Researcher: The target is the CRISPR-associated endoribonuclease Cas2 from Ignicoccus: MEGVYVIVSYDIKDDRKRLKVMKRLLALGFSRLQKSVYVRRGSRGDAKDAFNATVKYLDDGDKLFIIVVSDKEFREAWAVEGKVG
The starting design is a 64-residue minibinder: MKTLDLELTGKIDGKIESASLTVEVDDDDDSPETEFQKINGRPAVVLFDYKDGKLKVTVFFLEN

The two are predicted to dock like this:
Amino acid sequence: MEGVYVIVSYDIKDDRKRLKVMKRLLALGFSRLQKSVYVRRGSRGDAKDAFNATVKYLDDGDKLFIIVVSDKEFREAWAVEGKVG
Amino acid sequence: MKTLDLELTGKIDGKIESASLTVEVDDDDDSPETEFQKINGRPAVVLFDYKDGKLKVTVFFLEN
């Protein structure tokens, strides 16, 4: 059956709340893709679990982004890093 | 805050494609950012992290 990847990206200004969000995602089986971006292979239910576990730590101006992508979309991602400017 | 223009190259459906990408970054805050953009007519999610002059970008192209 199909698998999906759940990707969580957050921008949380308070250091303590940011750490709590990270710990909740790790406890839910997410792995770090990059700074403040966590990923887990699973189902749409895992996206709901991630939202419910983390939304309470957001203050005004913080951001939480959760997206579900297919296995193909995940494998075909473009990634680059390097110096800029 | 400044705007960075990037040229990326990758494969889509087995063919090499290139795309231009623009991101806004903040030198005094290394906050990661997530943007939804249309790249070469394709919907995409762009994740980027900028710190100390170094940029990391991941692009997921969404299927129809």
Where do they meet?

Modeller: The binder's fifth strand pairs with the target's strand running from W78 to G82. Nearby lie the target's I7, S9, L33 to V37, F65 and I67, and a helix bearing K72 to E76. All structures and binding outcomes here are computed, not measured. Each step mutates the template, meaning the best design so far.

Researcher: The first step is F to Q at position 36. Does predicted binding match, exceed or fall short of the template's?

Modeller: It roughly matches, so the template stays. The binder's F36, in strand three, has no consistent target contact to lose, though the variant's placement is uncertain.

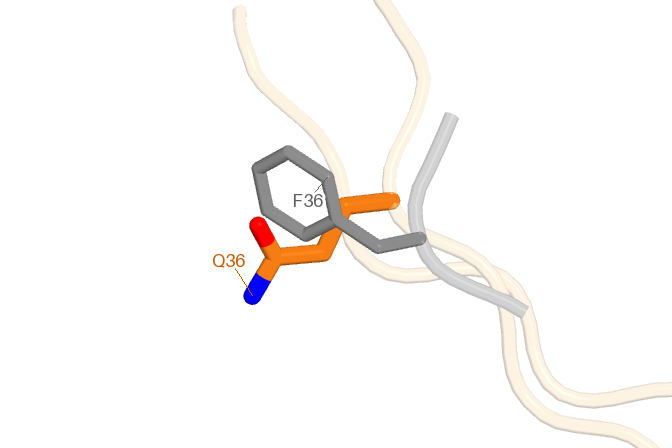
F to Q at position 36, with no target residue near enough to draw; close-ups show old side chains gray, new ones orange and target residues blue. In every panel, a dashed line is a polar contact in that particular model; the text goes by what most predictions agree on, which may be fewer bonds.

Researcher: Would I to L at position 12, G to F at 53 and L to I at 55 be preferred over the template?

Modeller: Yes, this variant is predicted to bind better and becomes the template. Residue 12 shifts from the target's W78 to E76, while 53 and 55 keep their backbone hydrogen bonds to its V84 and G82. The binder's Y50 and V57 now rest against V84 and V80, and its K56 gains a salt bridge to E81. The strand pairing may be snugger, but no single mutation can be credited.

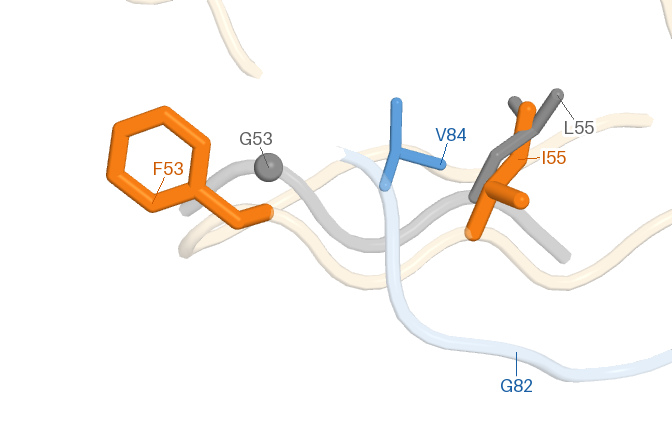
L to I at position 55 and G to F at 53, with target G82 and V84.

Researcher: What happens to binding with D to L at position 30?

Modeller: It likely goes down, and the variant's placement is unclear. The binder's loop residue D30 makes a salt bridge and a backbone hydrogen bond with the target's K35. Leucine cannot pair with that charge, which may explain the loss.

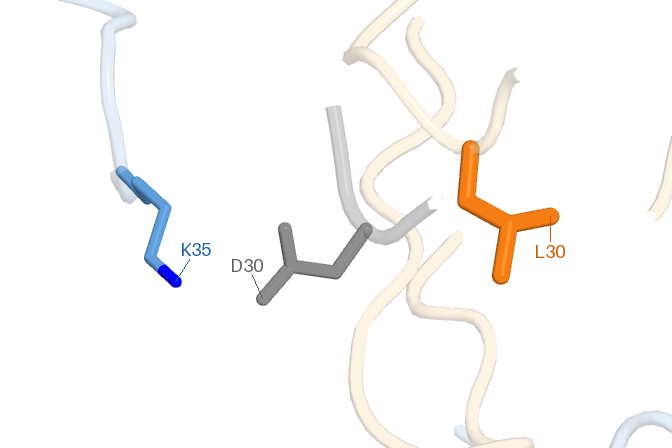
D to L at position 30, with target K35.

Researcher: Does T to I at position 58 leave binding intact?

Modeller: No, it severely impairs predicted binding, leaving no reliable pose. The binder's T58, in strand five, hydrogen-bonds to the target's Q34. Isoleucine is similarly branched but larger and lacks the hydroxyl, so that polar contact probably matters.

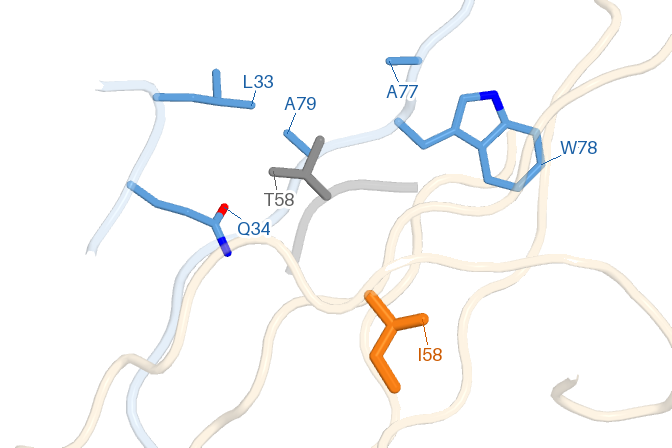
T to I at position 58, overlaid on the template's pose, with target L33, Q34 and A77 to A79.

Researcher: How does L to V at position 8, with T to Y at 9 and F to Y at 60, compare with the template?

Modeller: Its predicted binding falls far short, and its pose is uncertain. In the template, L8 lies against the target's W78 and V80, T9 grazes W78, and F60 nestles among I7, L33, F74 and A77. A hydroxyl may suit that greasy pocket poorly, but the three effects cannot be separated.

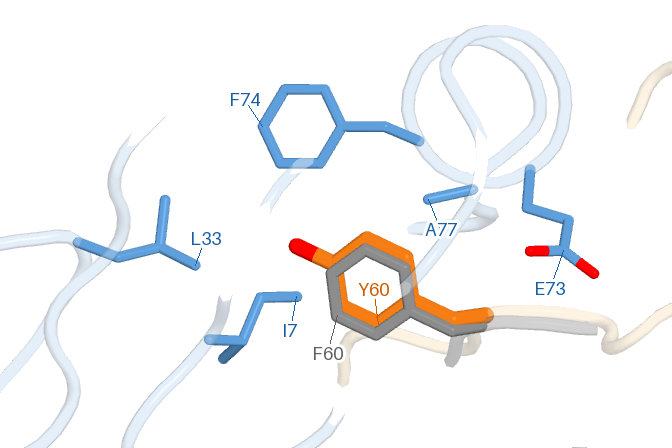
F to Y at position 60, with target I7, L33, E73, F74 and A77.

Researcher: Would F to H at position 60, alone, be preferred?

Modeller: No, the template is predicted to bind far better, and the variant cannot be placed with confidence. Histidine keeps a ring but is smaller and more polar, which suggests this pocket needs a large nonpolar side chain.

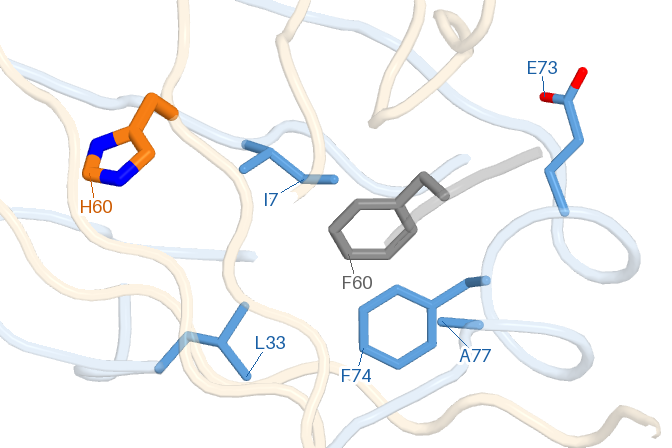
F to H at position 60, overlaid on the template's pose, with target I7, L33, F74 and A77.

Researcher: What does V to M at position 59 do to binding?

Modeller: It likely lowers it, and the pose becomes doubtful. The binder's V59 makes a backbone hydrogen bond with the target's W78. Methionine could too, so that contact doesn't explain the drop; perhaps branched valine holds the strand's shape better.

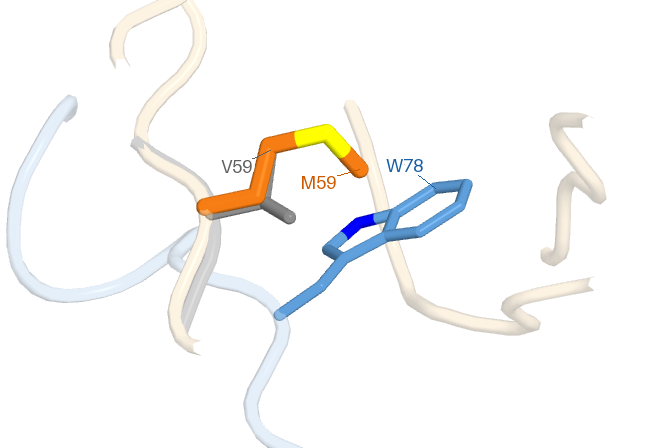
V to M at position 59, with target W78.

Researcher: Does binding survive L to F at position 47?

Modeller: Yes, it is predicted to improve, and this becomes the template. In strand four, L47 leans only on the target's V37. F47 also reaches I7, S9 and F65 and makes a backbone hydrogen bond to Q34, while the binder's K56 gains one to the backbone of the target's L33. The ring seems to fill a mostly hydrophobic patch more completely.

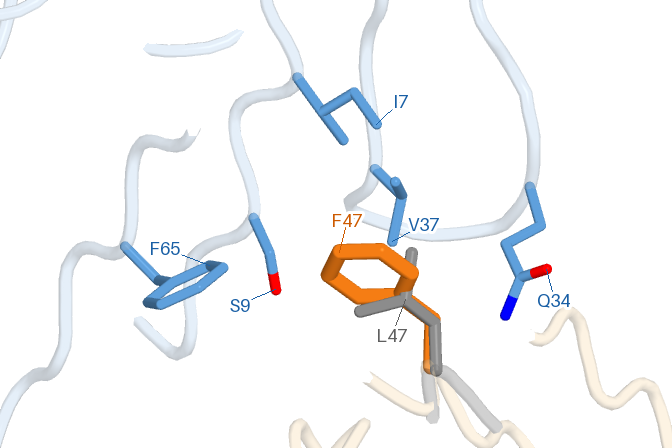
L to F at position 47, with target I7, S9, Q34, V37 and F65.

Researcher: Where does L to M at position 4, with P to A at 32 and D to G at 49, stand against the template?

Modeller: Far below it in predicted binding. M4 still meets the target's V84, but P32's contact with S36 and D49's with K35 give way to glancing touches. The binder's E63 also loses its salt bridge to K72. Trimming the side chains around K35 may loosen the fit, though the blame cannot be divided.

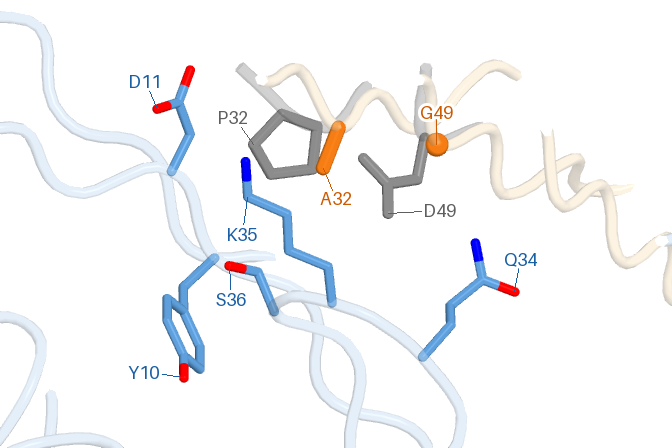
P to A at position 32 and D to G at 49, with target Y10, D11 and Q34 to S36.

Researcher: Would F to Y at position 47, K to P at 56 and F to E at 60 be favored?

Modeller: No, predictions strongly favor the template and give the variant no dependable pose. Each mutation could hurt: the first and last bring polarity to hydrophobic patches, while proline disrupts strands and removes the lysine contacting the target's L33, Q34 and E81.

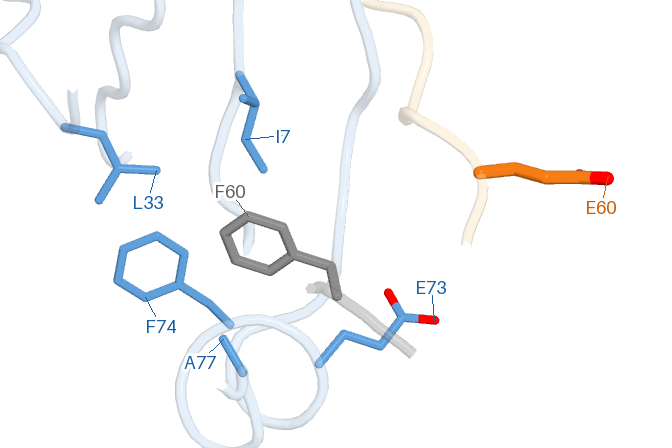
F to E at position 60, overlaid on the template's pose, with target I7, L33, F74 and A77.

Researcher: What happens with L to I at position 8?

Modeller: Binding likely stays put, and so does the template. Isoleucine, in strand one, covers the target's W78 and V80 as leucine does and adds A79. Either hydrophobic shape appears to serve.

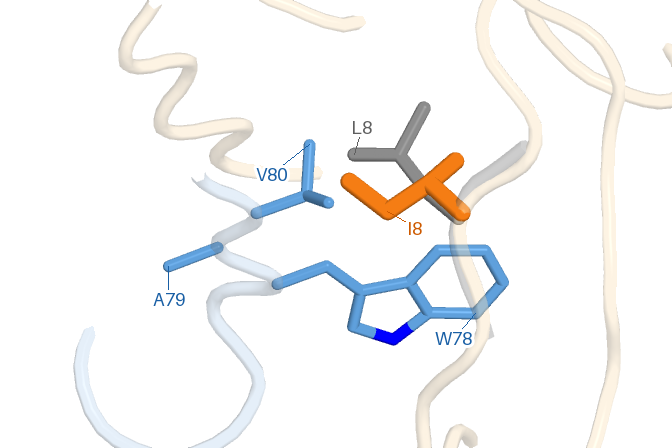
L to I at position 8, with target W78, A79 and V80.

Researcher: Do L to S at position 6, D to E at 30 and F to Y at 61 leave binding intact?

Modeller: No, predicted binding drops sharply and the pose is unresolved. E30 keeps the charge that pairs with the target's K35, and Y61 keeps a ring where F61 meets W78, so the contacts offer no clear cause. L6 has no stable target contact but might support the binder's fold.

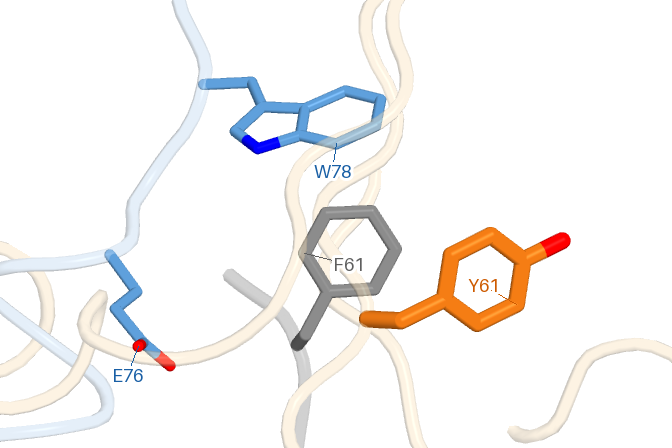
F to Y at position 61, overlaid on the template's pose, with target E76 and W78.

Researcher: Do G to K at position 14, P to T at 32 and I to L at 55 retain, exceed or fall short of the template's binding?

Modeller: They fall far short in the prediction, with no trustworthy placement. G14 has no lasting target contact, P32 sits against the target's S36, and I55 against V84. Leucine at 55 makes the same contacts in the starting design, so losing glycine and proline from the loops is a plausible, unproven cause.

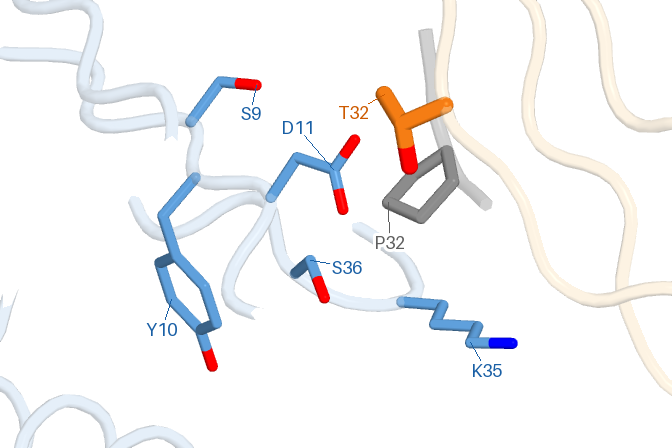
P to T at position 32, overlaid on the template's pose, with target S9 to D11, K35 and S36.

Researcher: Would F to G at position 47 be preferred?

Modeller: No, the template's predicted binding is far stronger, and the variant's pose is uncertain. Glycine leaves nothing to cover the target's I7, V37 and F65, and may weaken the strand too. The order of phenylalanine, then leucine, then glycine suggests that nonpolar bulk pays here.

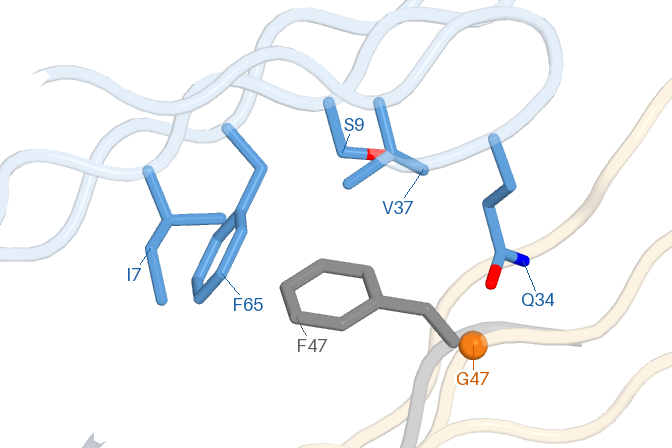
F to G at position 47, with target I7, S9, Q34, V37 and F65.

Researcher: What follows from S to D at position 18, F to Y at 53 and L to M at 62?

Modeller: Binding likely falls steeply, and no pose is convincing. In this template, S18 only brushes the target's W78, F53 skims G82 and K83, and L62 rests on I67. These modest contacts don't account for so large a loss.

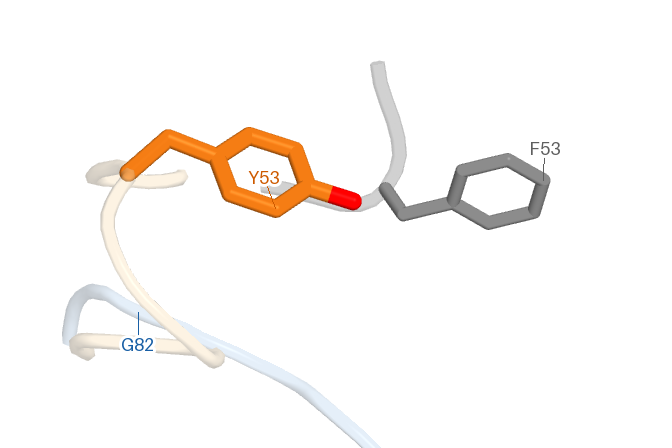
F to Y at position 53, overlaid on the template's pose, with target G82.

Researcher: Does K to Y at position 54 leave binding intact?

Modeller: Yes, and predicted binding improves greatly, making this the template. The binder's K54, in strand five, hardly reaches the target's G82. Y54 lies along E81, G82 and K83 and hydrogen-bonds to E81. A flat ring with a polar tip probably suits this stretch better than a flexible lysine, which also shares K83's charge.

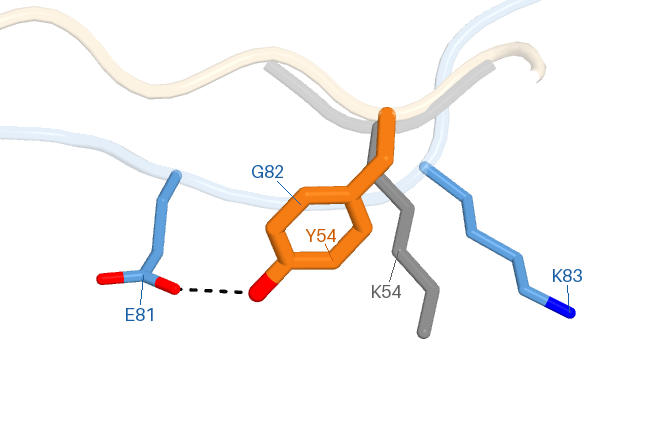
K to Y at position 54, with target E81, G82 and K83.

Researcher: Which design is best overall?

Modeller: That last variant, which carries L12, F47, F53, Y54 and I55. It has a confidently modelled interface and is predicted to bind far better than the start.
Its sequence is: MKTLDLELTGKLDGKIESASLTVEVDDDDDSPETEFQKINGRPAVVFFDYKDFYIKVTVFFLEN

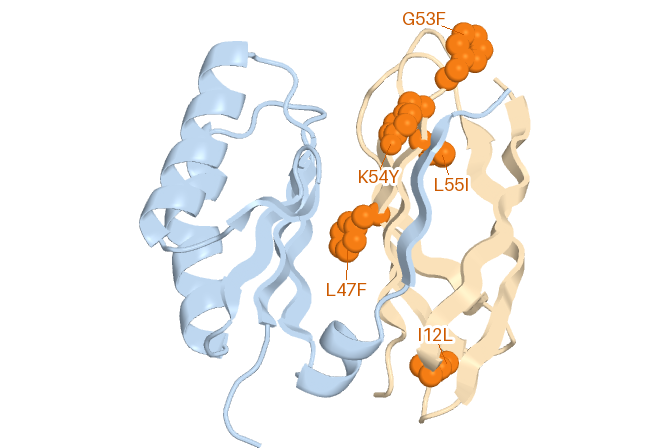
The final complex, with the target pale blue, the binder pale orange and side chains that differ from the start as orange spheres.

Researcher: What does this target want from a binder?

Modeller: The predictions favor a strand whose backbone pairs with the target's W78, V80 and G82 through binder positions 59, 57 and 55. Around it, they favor phenylalanine at 47 and 60 for the hydrophobic patches beside the target's I7, tyrosine at 54 along E81 to K83, and leucine or isoleucine at 8 over W78. The favored polar partners are threonine at 58 for the target's Q34 and aspartate at 30 for its K35.

They disfavor stripping the side chain from 47, making 60 polar, swapping 30 or 58 for hydrophobic residues, and methionine at 59. Replacing the binder's P32 or putting proline in the pairing strand also looks risky, though those mutations appear only alongside others.